Designing an antibody Fv against a bacterial P-type Cu(+) transporter

The binder covers a patch of a bacterial P-type Cu(+) transporter where two glycine-containing loops offer exposed backbone for hydrogen bonding. Helices and strands flank these loops, presenting a histidine and two arginines in one area, a tyrosine and a lysine in another, and a glutamate beside small residues in a third.

Target sequence: MTPVKLKITGMTCAHCARTVERALKNVPGVEKVRVNYLKKEAEVHGEATPEALAAAVEAAGYGASPRGA

Starting Fv: VH: QVQLVQSGAEVKKPGASVKVSCKASGYTSDDARLSWVRQAPGQGLEWMGVIIDSVHIKYAQKLQGRVTMTTDTSTSTAYMELRSLRSDDTAVYYCARTEDGDKQVWGQGTTVTVSS VL: DIQMTQSPSSLSASVGDRVTITCRASEDIYDPLSWYQQKPGKAPKLLIYAASTLQTGVPSRFSGSGSGTDFTLTISSLQPEDFATYYCQQSLGRSTFGQGTKLEIK

All structures and binding effects described here are computed predictions rather than measurements. Binder residues carry H: for the heavy chain or L: for the light chain, and target residues have no prefix. Numbering is sequential along each chain and follows no antibody scheme. Each step modifies the baseline, the best design so far.

1. H:Lys58Leu/L:Ser91Leu is predicted to strengthen binding, and both mutations enter the baseline. In CDR-H2, the lysine rests against Ala59, whereas its replacement only grazes Glu58, Ala59 and Gly61. The CDR-L3 position stays at the fringe of Ala60. Both sites become more hydrophobic, but these faint contacts neither explain the gain nor show which mutation supplies it.

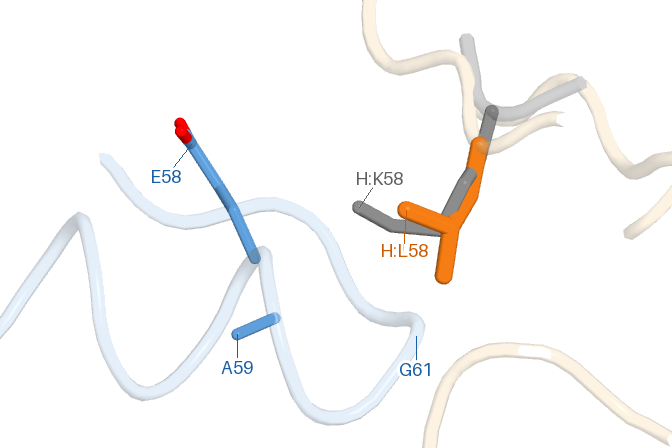
H:Lys58Leu beside Glu58, Ala59 and Gly61, with the old side chain gray, the new one orange and target residues blue. Each close-up shows one of several predicted models, with close polar atoms joined by dashes; some don't hold up in repeat predictions, and the text doesn't count them.

2. L:Leu92Val leaves predicted binding about the same, so the baseline stands. Either CDR-L3 side chain only brushes Thr19 and Ala60. Elsewhere, L:Tyr30 gains contact with Arg18 and L:Asp31 loses its salt bridge to Arg22, with no evident net cost.

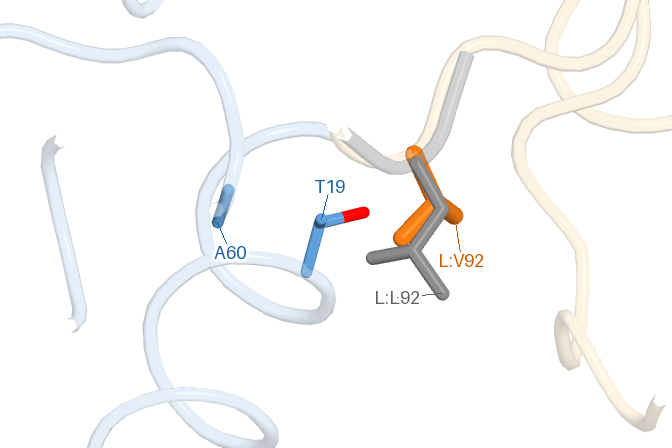
L:Leu92Val beside Thr19 and Ala60.

3. L:Asp31Tyr/L:Leu92Phe gives a poorer predicted binder and is set aside. The CDR-L1 aspartate forms salt bridges with Arg18 and Arg22 on a target helix, while tyrosine hardly reaches Arg18. Phenylalanine sits more closely against Thr19 and Ala60 than leucine does. The lost charge pairing plausibly outweighs that packing, though this step cannot separate the two.

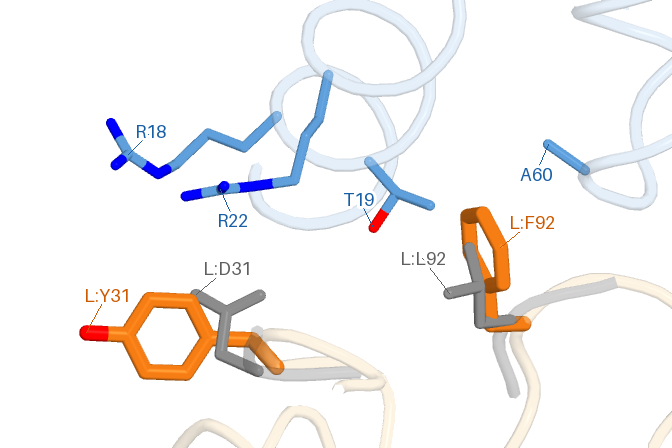
L:Asp31Tyr/L:Leu92Phe with Arg18, Thr19, Arg22 and Ala60.

4. L:Tyr30Phe is roughly level with the baseline by the score and is not kept. Both rings lie against Arg22, suggesting that this CDR-L1 position can do without the hydroxyl. H:Arg33 also gains a hydrogen bond to the Gly10 backbone, without apparent benefit.

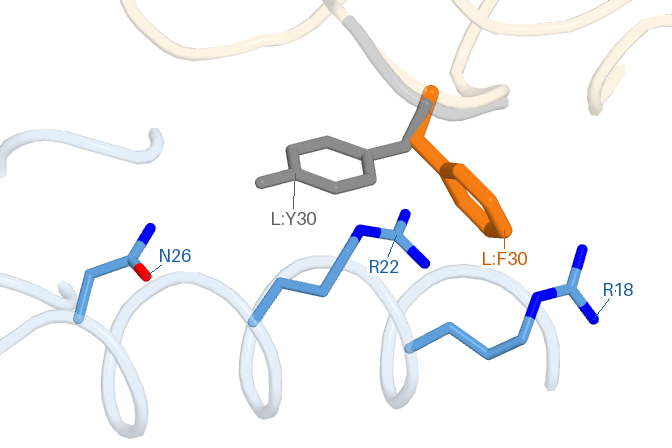
L:Tyr30Phe near Arg18, Arg22 and Asn26.

5. With H:Asp53Ser/L:Tyr30Ile, predicted binding is essentially unchanged, and the baseline stays. Serine in CDR-H2 preserves the contact with Thr9, and isoleucine preserves the one with Arg22, so an aromatic ring seems optional there. H:Asp31 shifts from Lys40 to Thr9, and both it and H:Arg33 gain hydrogen bonds to the Gly10 backbone. These gains may offset two losses: the H:Ile52 contact with Gly10 and the L:Asp31 bridge to Arg22.

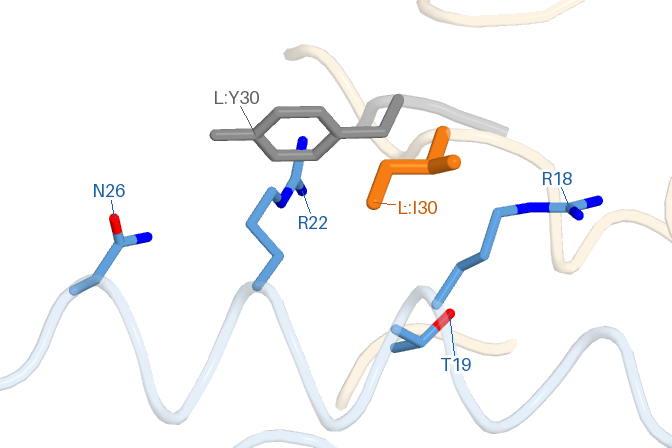
L:Tyr30Ile among Arg18, Thr19, Arg22 and Asn26.

6. H:Asp100Phe/L:Asp31Trp is strongly disfavored by the calculation and is dropped. In the baseline, H:Asp100 of CDR-H3 hydrogen-bonds to Tyr37 and pairs with Lys40, while L:Asp31 pairs with Arg18 and Arg22. The variant cannot be placed reliably on the target, so its contacts are unknown. Replacing two acids that face positive charges with bulky neutral rings is a likely cause.

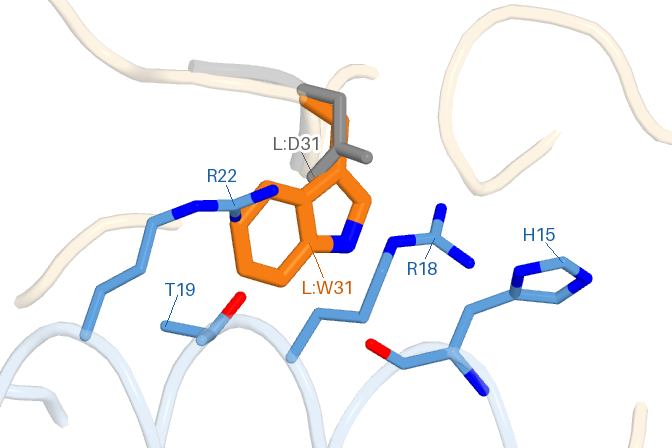
L:Asp31Trp, overlaid on the baseline pose, with His15, Arg18, Thr19 and Arg22.

7. H:Arg33Ile is predicted to weaken binding greatly, so arginine stays. This CDR-H1 residue spans both target loops, lying against Gly10 and Thr12 and donating a hydrogen bond to the Gly61 backbone. The variant yields no trustworthy arrangement to inspect, but a short, branched hydrocarbon cannot make that bond and probably lacks the reach as well.

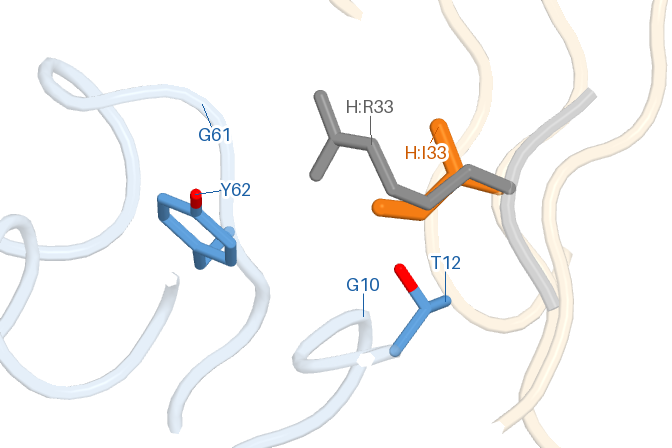
H:Arg33Ile, overlaid on the baseline pose, with Gly10, Thr12, Gly61 and Tyr62.

8. H:Asp31Glu makes little difference to the calculation and is not adopted. The CDR-H1 aspartate leans on Lys40, whereas the longer glutamate skims Ile8, Thr9, Gly10 and Lys40. Its extra length appears to find no firm partner.

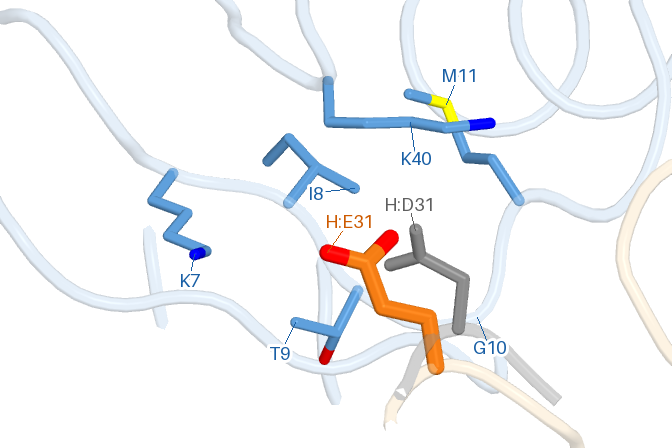
H:Asp31Glu near Ile8, Thr9, Gly10 and Lys40.

9. H:Asp31Gly is a comparable predicted binder, leaving the baseline in place. Contact with Lys40 gives way to a hydrogen bond between the glycine backbone and that of Gly10. Together with step 8, this suggests that the side chain here matters little.

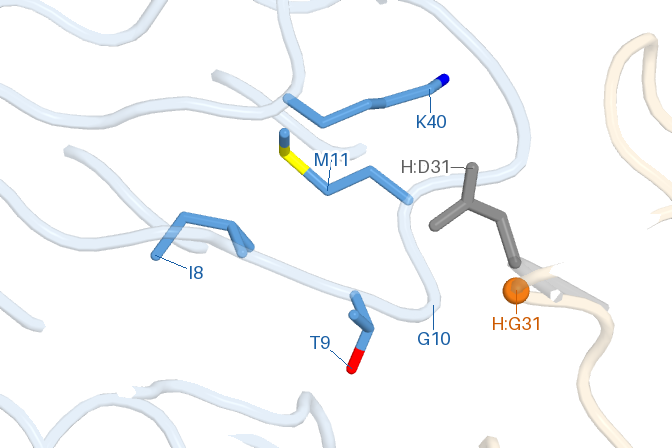
H:Asp31Gly near Thr9, Gly10, Met11 and Lys40.

10. L:Asp31Trp alone is inferior by the score and is discarded. Tryptophan lies against Arg18 but forfeits both salt bridges, and a new hydrogen bond from L:Tyr30 to Arg22 apparently cannot compensate. As in step 3, an acid seems to suit this site better than a ring. The larger decline in step 6 suggests that H:Asp100Phe adds its own penalty there.

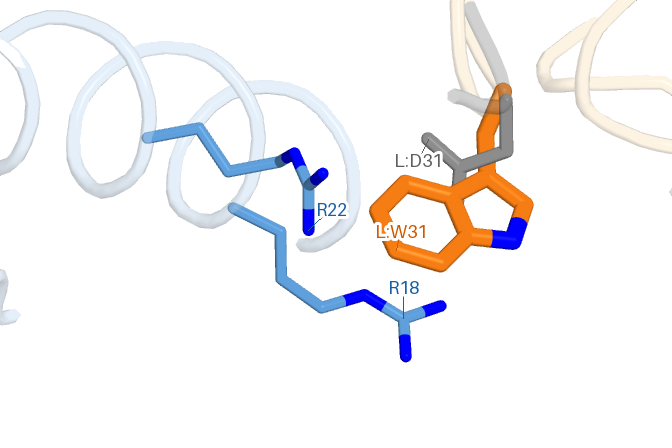
L:Asp31Trp beside Arg18 and Arg22.

11. Predicted binding is weaker with H:His56Gln, so histidine remains. Both CDR-H2 residues contact Glu58 and Gly63, but only histidine hydrogen-bonds to Glu58. Glutamine can also donate hydrogen bonds, so the ring's geometry may be what counts. Elsewhere, H:Asp31 gains a salt bridge to Lys40 and L:Asp31 loses its bridge to Arg22.

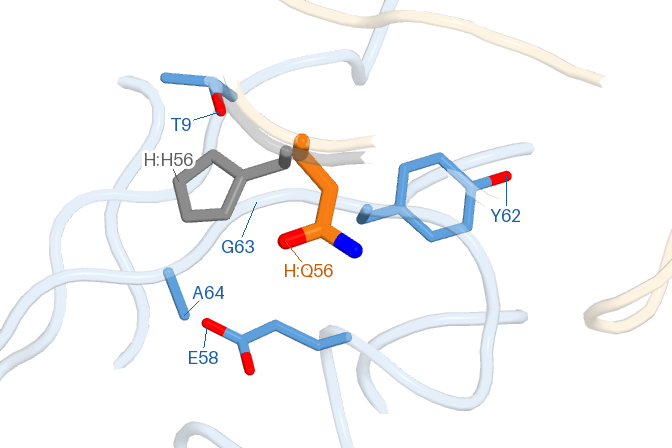
H:His56Gln with Glu58, Gly63 and Ala64.

12. L:Ala50Glu is disfavored by the calculation and is not retained. The CDR-L2 alanine sits against His15. Glutamate keeps that contact, adds a hydrogen bond to His15 and reaches Cys13, while the framework residue L:Tyr49 loses its contact with Cys13. That loss, or the cost of stripping water from a carboxylate, may exceed the value of the new interactions.

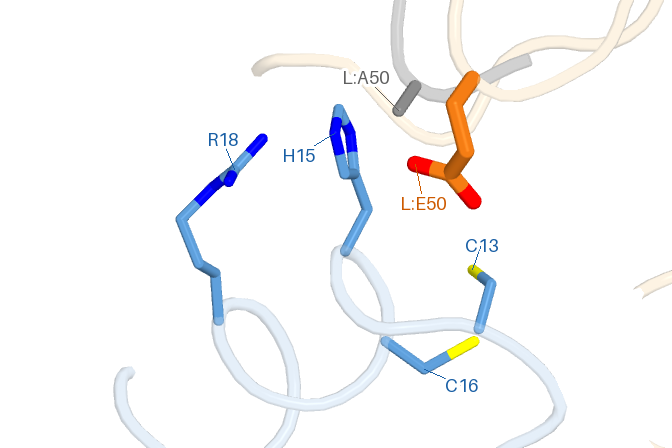
L:Ala50Glu near Cys13, His15, Cys16 and Arg18.

13. H:Ile52Leu is far superior by the score and joins the baseline. In CDR-H2, isoleucine contacts Thr9, Gly10 and Tyr62, whereas leucine keeps only Tyr62. The gains appear at other residues: H:Arg33 hydrogen-bonds to the Gly10 backbone, and H:His56 settles against Ala64 and bonds to its backbone. Moving the side-chain branch outward may let these residues fit better. Since the Gly10 bond also appears without benefit in steps 4 and 5, it is unlikely to be the whole explanation.

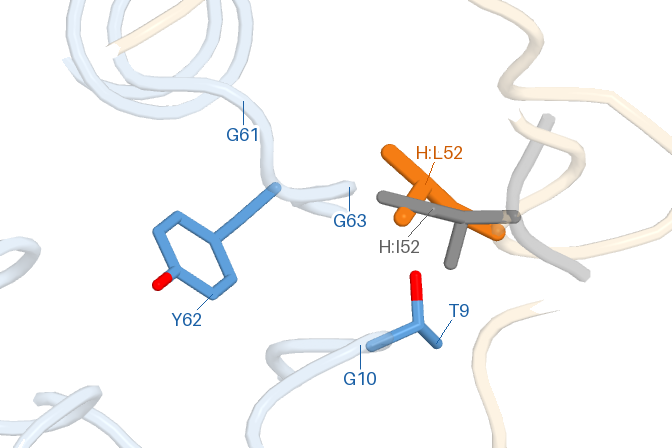
H:Ile52Leu with Thr9, Gly10 and Tyr62.

14. H:Leu52Pro/H:Gly101Asp produces a much poorer predicted binder, and neither mutation is kept. Proline contacts Gly61 and Tyr62, and H:Arg33 gains contact with Tyr62, but H:His56 loses its packing against Ala64. In CDR-H3, glycine's backbone hydrogen bond with Thr12 disappears, leaving aspartate only glancing off Thr12 and Tyr37. L:Tyr49 also loses Cys13. Introducing proline and removing glycine both restrict backbone shape, so either could be responsible.

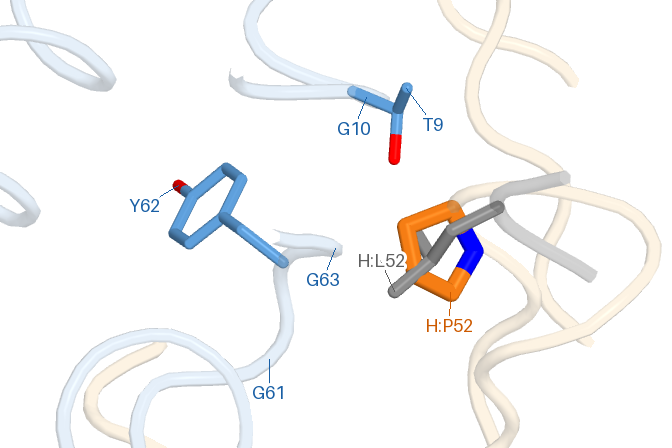
H:Leu52Pro with Gly61, Tyr62 and Gly63.

15. L:Pro32Ser/L:Leu92Glu is predicted to weaken binding, and the baseline holds. In CDR-L1, serine makes the same marginal contacts with Thr19 and Arg22 as proline. Glutamate trades leucine's faint contacts with Thr19 and Ala60 for a salt bridge to Arg22, but L:Asp31 loses its own bridge to that arginine and L:Tyr49 loses Cys13. The new pairing may merely replace an existing one, while removing proline may loosen the loop.

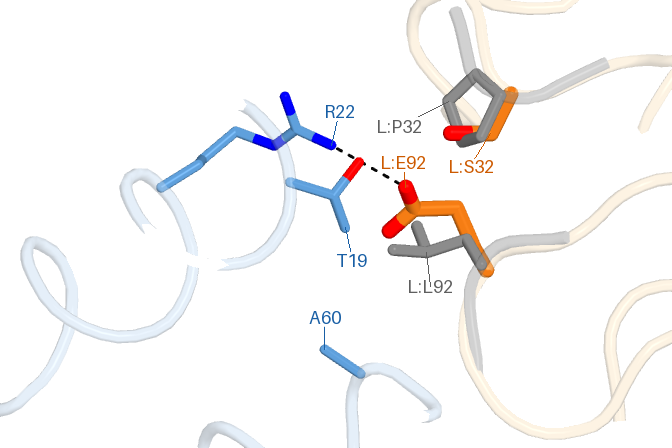
L:Pro32Ser/L:Leu92Glu with Thr19, Arg22 and Ala60.

The best design overall comes from step 13 and carries H:Ile52Leu/H:Lys58Leu/L:Ser91Leu. Its predicted binding is far stronger than that of the starting Fv, and its interface is modelled with confidence.

Final Fv: VH: QVQLVQSGAEVKKPGASVKVSCKASGYTSDDARLSWVRQAPGQGLEWMGVILDSVHILYAQKLQGRVTMTTDTSTSTAYMELRSLRSDDTAVYYCARTEDGDKQVWGQGTTVTVSS VL: DIQMTQSPSSLSASVGDRVTITCRASEDIYDPLSWYQQKPGKAPKLLIYAASTLQTGVPSRFSGSGSGTDFTLTISSLQPEDFATYYCQQLLGRSTFGQGTKLEIK

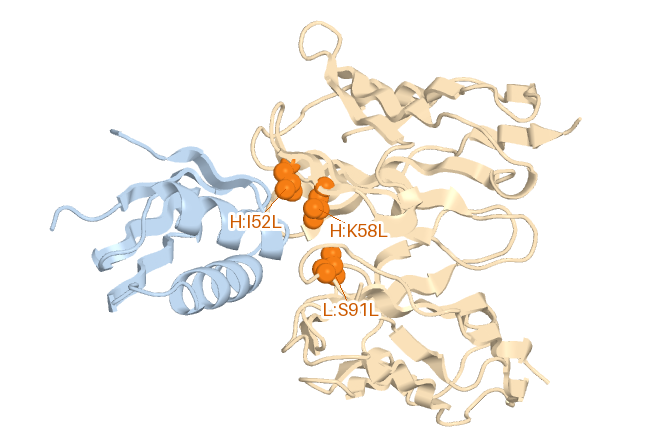
The final complex, with the target pale blue, the binder pale orange and side chains that differ from the start as orange spheres.

Against this target, the predictions favor hydrogen bonds to exposed backbone, flanked by acids facing the basic residues. H:Arg33 supplies a long donor that reaches Gly10 and Gly61, H:His56 links Glu58 and Ala64, and the backbones of H:Gly101 and H:Asp102 hold Thr12. Aspartate suits L:31, opposite Arg18 and Arg22, although the Arg22 bridge can be lost without a net penalty. It probably also suits H:100, opposite Tyr37 and Lys40.

Leucine is strongly preferred to isoleucine at H:52, the leucines at H:58 and L:91 are favored as a pair, and alanine is preferred to glutamate at L:50. Positions H:31 and L:30 tolerate the alternatives tried. The predictions argue against replacing the charge-paired aspartates with aromatic rings or giving up the arginine and histidine donors and, less certainly, against adding or removing proline or replacing glycine in the contact loops. An added hydrogen bond or salt bridge is no assurance of better predicted binding when a neighboring residue loses its own contact.